An arginine on one of the target's helices sits where the antibody's two chains meet, touched by both. The target is a rubrerythrin diiron-binding domain-containing protein from Chloroflexota, and the binder is an antibody Fv. All structures here are predicted, and the binding verdicts are computed from them, not measured.

Target sequence: MSIIFSGSELLEVALGIERNGAAFYQALAEKTKNNSARAIYEHLAAEEVKHLKTFQGMLDAVANYQPPEGYAEEYRLYLKSLVDSSVFTDVASARQIAARVSSEVEALDIGIQAEKDSILFYTEMKNLVKPADHQVILTIINQERDHLNQLSQLKKQCPKLGNPLKLEESER

Starting design: VH: QVQLVQSGGGVVQPGRSLKLSCLASGYSISSYDSNWVKQRPGRGLEWIGRIDSGDGETHYNQDFKDRFTISRDKSKNTLYLQMNSLRPEDTAVYYCARELTLELEDWGQGTLVTVSS VL: DIQMTQSPSTLSASVGDRVTITCKASENIHISLSWYQQKPGKAPKLLIYGAKSLHTGVPSRFSGSGSGTDFTLTISSLQPDDFATYYCGQNSRNRWTFGQGTKVEVK

This is the structural model for those sequences.
Amino acid sequence: MSIIFSGSELLEVALGIERNGAAFYQALAEKTKNNSARAIYEHLAAEEVKHLKTFQGMLDAVANYQPPEGYAEEYRLYLKSLVDSSVFTDVASARQIAARVSSEVEALDIGIQAEKDSILFYTEMKNLVKPADHQVILTIINQERDHLNQLSQLKKQCPKLGNPLKLEESER
Amino acid sequence: QVQLVQSGGGVVQPGRSLKLSCLASGYSISSYDSNWVKQRPGRGLEWIGRIDSGDGETHYNQDFKDRFTISRDKSKNTLYLQMNSLRPEDTAVYYCARELTLELEDWGQGTLVTVSS
Amino acid sequence: DIQMTQSPSTLSASVGDRVTITCKASENIHISLSWYQQKPGKAPKLLIYGAKSLHTGVPSRFSGSGSGTDFTLTISSLQPDDFATYYCGQNSRNRWTFGQGTKVEVK
Repeated sequence: MSIIFSGSELLEVALGIERNGAAFYQALAEKTKNNSARAIYEHLAAEEVKHLKTFQGMLDAVANYQPPEGYAEEYRLYLKSLVDSSVFTDVASARQIAARVSSEVEALDIGIQAEKDSILFYTEMKNLVKPADHQVILTIINQERDHLNQLSQLKKQCPKLGNPLKLEESER
Repeated sequence: QVQLVQSGGGVVQPGRSLKLSCLASGYSISSYDSNWVKQRPGRGLEWIGRIDSGDGETHYNQDFKDRFTISRDKSKNTLYLQMNSLRPEDTAVYYCARELTLELEDWGQGTLVTVSS
Repeated sequence: DIQMTQSPSTLSASVGDRVTITCKASENIHISLSWYQQKPGKAPKLLIYGAKSLHTGVPSRFSGSGSGTDFTLTISSLQPDDFATYYCGQNSRNRWTFGQGTKVEVK
């Protein structure tokens, strides 16, 4: 049975995920006073922007294709629930979450959750797009897995890295 | 804080060259794409081109590709627009802008270039 | 190149008015449309991305809608700070193109 859905709908969601992640990491990079953490956040933000360009290129290639009505409603609801339960809902909320974190450990936990959210969605998306896009999406999934590992390693080092009071300060 | 500070503008004669600068602070220009945008007095926005983060590959609007060159110096965190064979219609304010999320989110203050005899 | 056409070119309005600006793309750009605000002597400022999403710090009186080729920017209740020129822009196919602009001025 074919489960190919509209490529444009899935790619628009992917663009949103990457915009939110980029915004989160950029805001953390601006906020943190820990040089090692800042370098990681800047790198992750730049990687998210590269993913944005990749997904935009794929969306540009999806001409006027319209999905047929009638793909499984249960699966559509699952995908929507997956997106709606993500830690970030838009760029503004992602920046606000970054501004409100009270410690480096909290920031890293949120980043880890965001990477898990993207890996889960892209894993489902890969099964729903054209075979020509599978390798590119798999490459991005593997990069998100690497990001998860980087954040997890930095978290293990957190007792020695930073001053959480300096990270906690939010602007009024 | 992200900031783009532009310089290098002025009055030049037709046929001459001019190099505009855009100094970035608060981020590395190797991490985000950078764009140049032209705006003639009282007119709209016209994209000139982009330099990609990382590898530094450049992409141009066809109208500019034979006379304008985008470059950067990573050690100075500075972007450049080299403008050659200037014409009176190149009289404009020139902006550098950073793409964060496929949008032009951060803009320099603009540099006025006047091309007149 | 994808051409962006804005309507109207100039709009006179009073504080409190509902303002609507339209932008039409010559080809399908899905939701890949942005709105920018520019005041005299200043650089443009991003208002809306992805057709309808507010950029950080943008007041909720701004809203965007549309997909495909037809897009709308709405200011629900015009404020003194909103007298400016507005541009739509798109970046499909790795090339930026902009509408010609809509000047919103005091009636």

Numbering runs sequentially along each chain, not by an antibody scheme, and residues without a chain label are the target's. That arginine, R19, starts out in a salt bridge with heavy-chain E103. Heavy-chain D33 and E99 pair with K53, while the light chain reaches D60 and R95. Each trial mutates the baseline, the best design so far.

The first trial is light-chain I31L+Y49W, and computed binding goes down sharply. The CDR-L1 isoleucine rests against E12, while the framework tyrosine lies against R19 and V91 and hydrogen-bonds to the V91 backbone. Tryptophan is bulkier and lacks the hydroxyl, which may matter, but the mutant cannot be placed reliably on the target and neither mutation can be singled out.

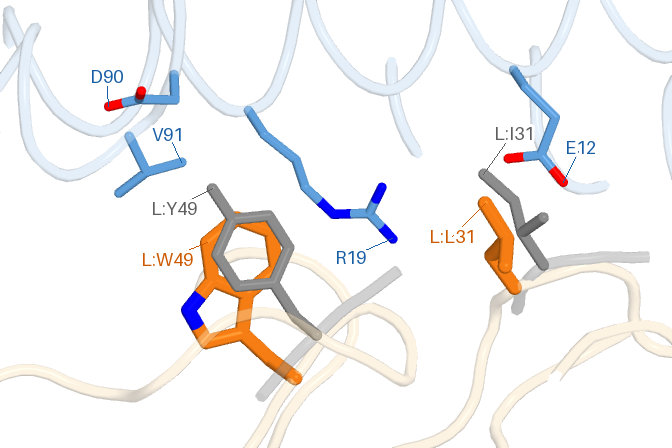
Light-chain I31L+Y49W, with old side chains in gray, new ones in orange, and target E12, R19, D90 and V91 in blue. These views use one predicted model apiece and draw its polar contacts as dashes; the text goes by what most predictions agree on, which may be fewer bonds.

Light-chain R93D, in CDR-L3, is predicted to bind far worse. The arginine leans on D60 and hydrogen-bonds to it through its own backbone. Aspartate could keep that bond in principle, so repulsion between the acids is a likelier reason that no convincing complex emerges.

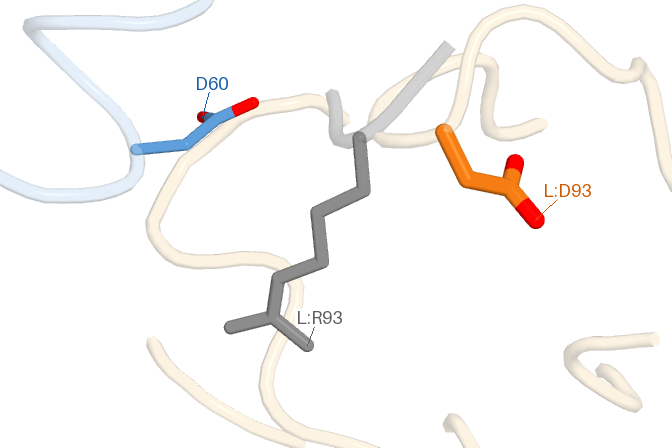
Light-chain R93D beside target D60.

With heavy-chain R50Y+L102V, predicted affinity falls steeply. Replacing the CDR-H2 arginine removes a positive charge near K53, which looks helpful on paper. But the CDR-H3 leucine nestles among L52, K53 and Q56, and valine may be too short to fill that space. The mutant's placement is too uncertain to confirm this.

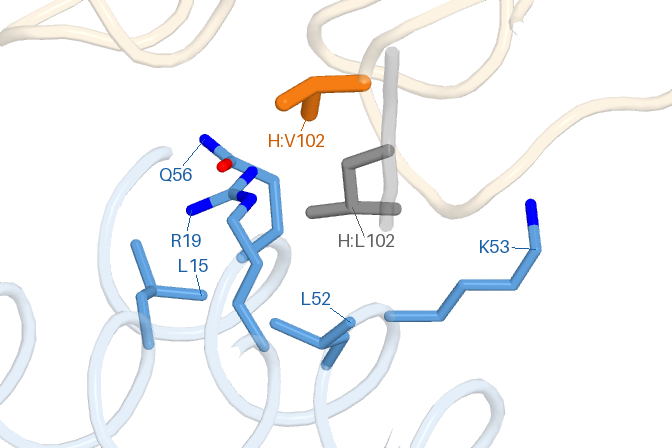
Heavy-chain L102V among target L52, K53 and Q56.

Next comes light-chain S32G+Y49K, and computed binding drops a long way. Glycine gives up the CDR-L1 serine's hydrogen bond to Q56, and lysine puts a positive charge where an aromatic ring meets R19. Either could explain why the prediction finds no dependable binding arrangement.

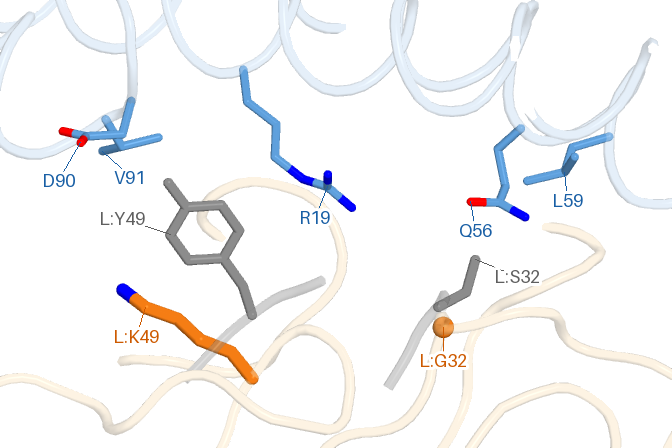
Light-chain S32G+Y49K with target R19, Q56 and V91.

Heavy-chain L102M + light-chain I31Y is predicted to bind much worse. A flexible methionine replaces the branched leucine beside L52, and a large ring replaces the isoleucine at E12. A poorer fit is plausible, though there is no trustworthy complex to inspect.

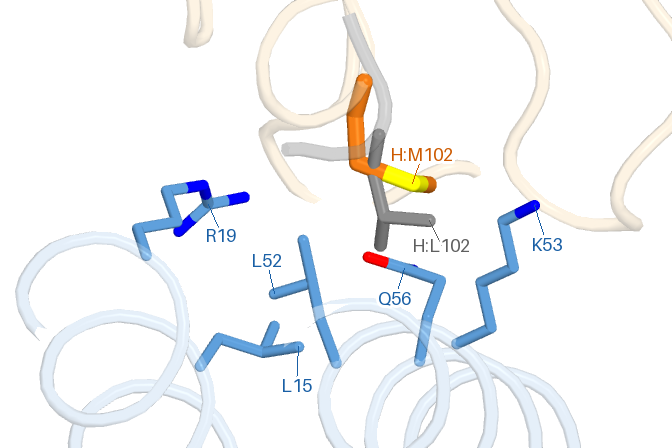
Heavy-chain L102M near target L52, K53 and Q56.

For heavy-chain Y32H+L102M, predicted affinity plunges. The CDR-H1 tyrosine hydrogen-bonds to Q26 and touches V49, which the shorter histidine may not reach. The new contacts are again uncertain. Methionine is a suspect shared with the previous trial, but it is never tested alone.

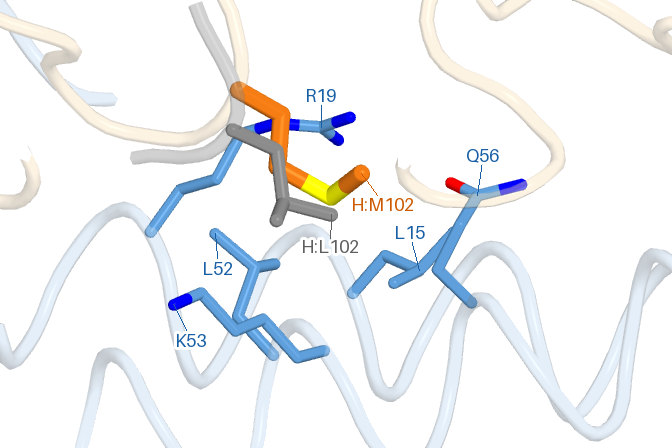
Heavy-chain L102M with target L15, R19, L52, K53 and Q56.

Light-chain H30K+T56Y makes computed binding go up, and the pair enters the baseline. In CDR-L1, lysine keeps histidine's contact with L59 and hydrogen bond to the V62 backbone, and adds a bond to the L59 backbone. Its flexible amine likely suits the carbonyls exposed where this helix ends. In CDR-L2, tyrosine trades threonine's hydrogen bond to R95 for packing against it, a common pairing of ring and arginine. The gain could come from either or both.

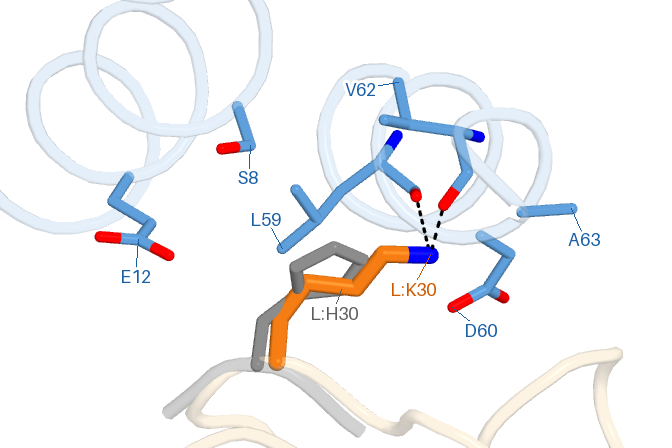
Light-chain H30K beside target L59, D60 and V62.

With heavy-chain L104P, predicted affinity rises, and the proline is carried forward. Neither side chain makes lasting contact with the target, but the CDR-H3 neighbors adjust. Heavy-chain L100 gains a backbone hydrogen bond to Q26, and heavy-chain T101 now bonds to R19 through its side chain instead of its backbone. Heavy-chain Y32 loses touch with V49. Proline restricts backbone motion, so it may favor a loop shape that fits the site.

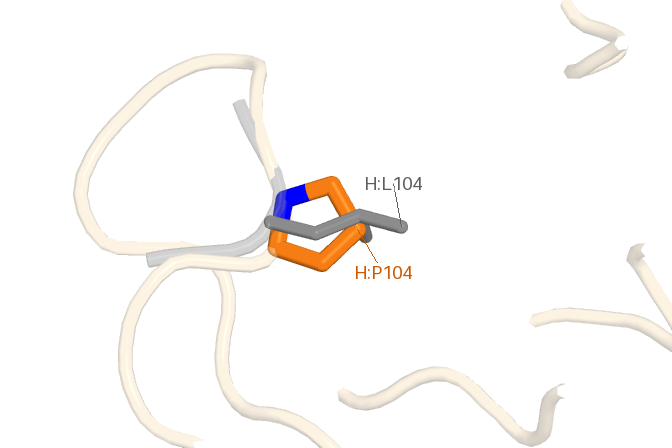
Heavy-chain L104P, with no target residue near enough to draw.

Heavy-chain E103D + light-chain K30F sends computed binding far down. Aspartate keeps the R19 salt bridge, though heavy-chain T101 loses its hydrogen bond there. Phenylalanine touches S8, L59 and V62, but cannot replace the bonds that lysine by now makes to the backbone of L59, D60 and V62. Packing appears to be a poor substitute for these polar contacts.

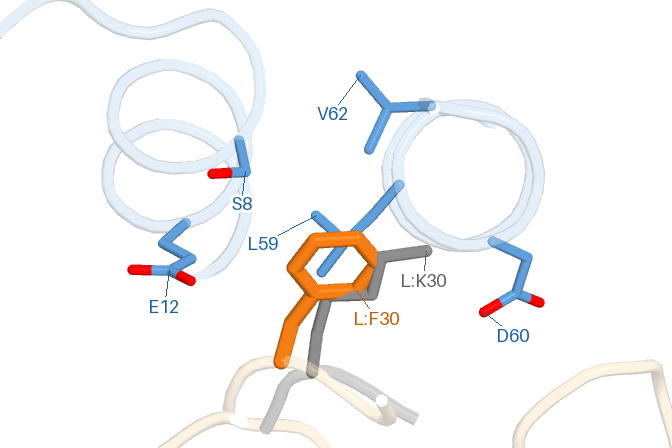
Light-chain K30F with target S8, L59, D60 and V62.

Light-chain K30T+Y56T is predicted to bind far worse than the baseline. The first threonine touches L59 and A63 without lysine's hydrogen bonds, and the second only grazes R95. Both seem too short for these jobs. Heavy-chain L100 also stops pressing against Q26.

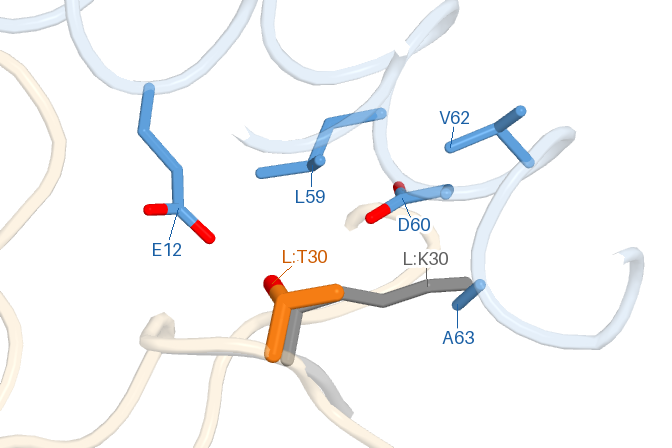
Light-chain K30T near target L59, V62 and A63.

Under light-chain K30T+Y56D, predicted affinity falls heavily. The bonds to the target backbone vanish again, as does the packing of heavy-chain L100 against Q26. Aspartate might be expected to pair with R95, yet it merely brushes that residue and A92. Opposite charges do not guarantee a salt bridge.

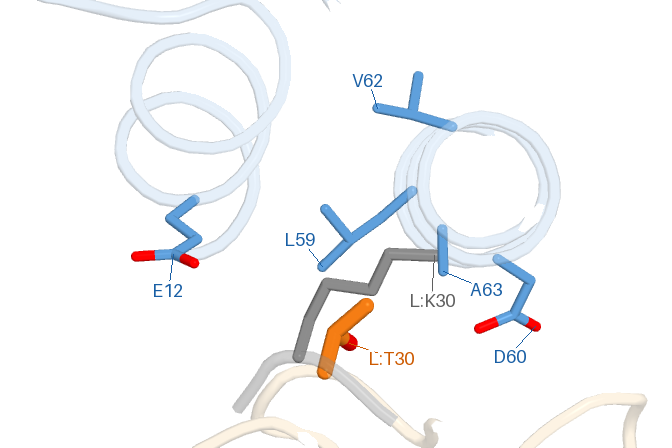
Light-chain K30T alongside target L59, D60, V62 and A63.

The next trial, light-chain Y49R+S92K, lowers computed binding. Arginine still lies against R19, as tyrosine does, but brings a like charge close. In CDR-L3, lysine touches D60 without forming a salt bridge, and serine's hydrogen bond to it is lost. Both changes could contribute.

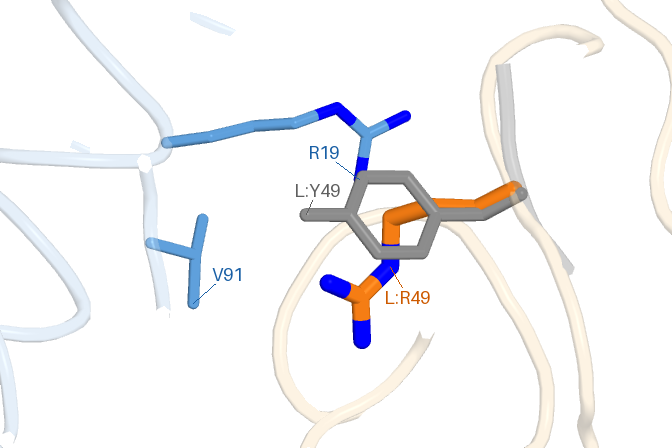
Light-chain Y49R beside target R19 and V91.

Heavy-chain L100R leaves predicted affinity about level, so the baseline keeps leucine. The backbone hydrogen bond to Q26 survives, and arginine adds a salt bridge to E30. That gain may be offset by its closeness to positive R95 and by lost packing, both at Q26 and between light-chain K30 and V62.

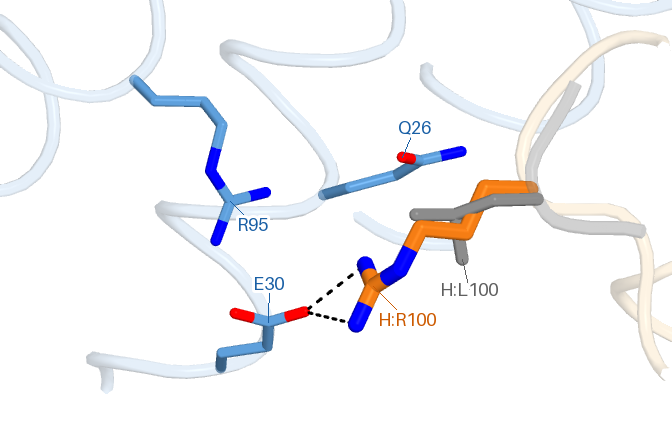
Heavy-chain L100R with target Q26, E30 and R95.

With heavy-chain D33S+T101S, computed binding is essentially unchanged, and the pair is not kept. The CDR-H1 serine hydrogen-bonds to K53 in place of a salt bridge, while the CDR-H3 serine holds R19 but loses threonine's contact with L52. Neighbors may compensate: heavy-chain D52 now pairs with K53, and heavy-chain Y32 settles against Q26.

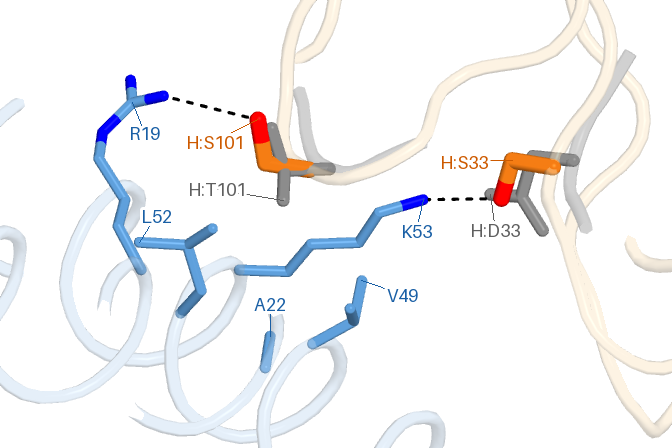
Heavy-chain D33S+T101S with target R19, L52 and K53.

Light-chain Y49D+Y56W is predicted to bind much worse. Aspartate stays against R19 and adds a salt bridge, and tryptophan spreads beyond R95 to A92 and Q96. Light-chain K30 does lose its packing against V62, but the contacts do not explain so large a drop.

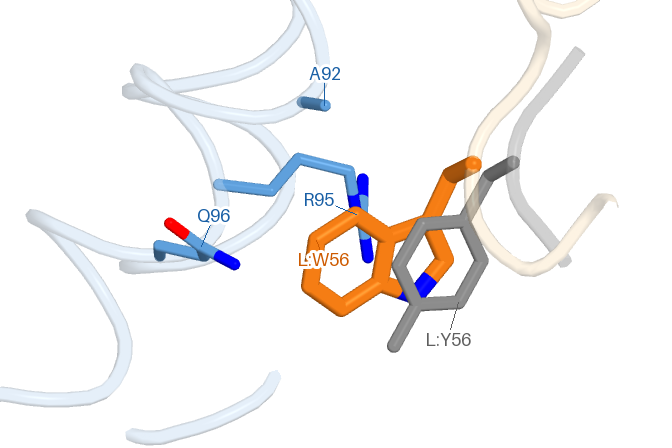
Light-chain Y56W beside target A92, R95 and Q96.

The best design overall combines heavy-chain L104P with light-chain H30K+T56Y. It is predicted to bind far better than the start, with a confidently modelled interface.

Final design: VH: QVQLVQSGGGVVQPGRSLKLSCLASGYSISSYDSNWVKQRPGRGLEWIGRIDSGDGETHYNQDFKDRFTISRDKSKNTLYLQMNSLRPEDTAVYYCARELTLEPEDWGQGTLVTVSS VL: DIQMTQSPSTLSASVGDRVTITCKASENIKISLSWYQQKPGKAPKLLIYGAKSLHYGVPSRFSGSGSGTDFTLTISSLQPDDFATYYCGQNSRNRWTFGQGTKVEVK

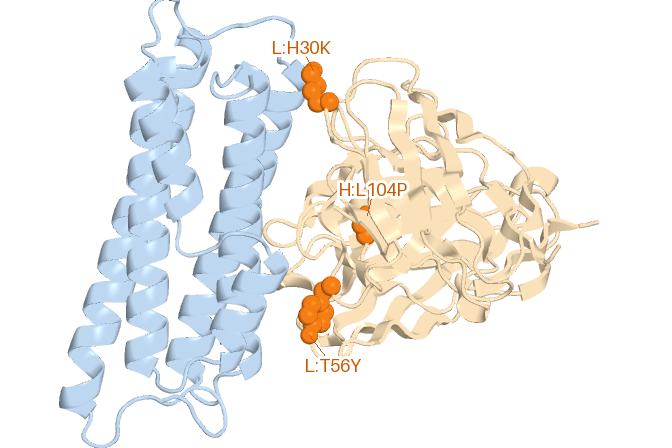
The final complex, with the target in pale blue, the binder in pale orange and the mutated side chains as orange spheres.

Against this target, the predictions favor a long hydrogen-bond donor at light-chain 30, reaching the backbone of L59, D60 and V62, together with tyrosine at light-chain 56 against R95. In heavy-chain CDR-H3, they favor proline at 104, leucine at 102 against L52, K53 and Q56, and a hydroxyl at 101 and glutamate at 103 for R19. Acids surround K53, with some freedom in which ones pair with it, and heavy-chain 100 accepts leucine or arginine.

They also favor keeping light-chain I31 at E12, light-chain Y49 at R19, and the small light-chain serines 32 and 92 at Q56 and D60, although that evidence comes from paired mutations. The clearest thing to avoid is an acid at light-chain 93, next to D60. Positive charge at light-chain 49, and short or purely hydrophobic side chains at light-chain 30, also accompany weaker predicted binding.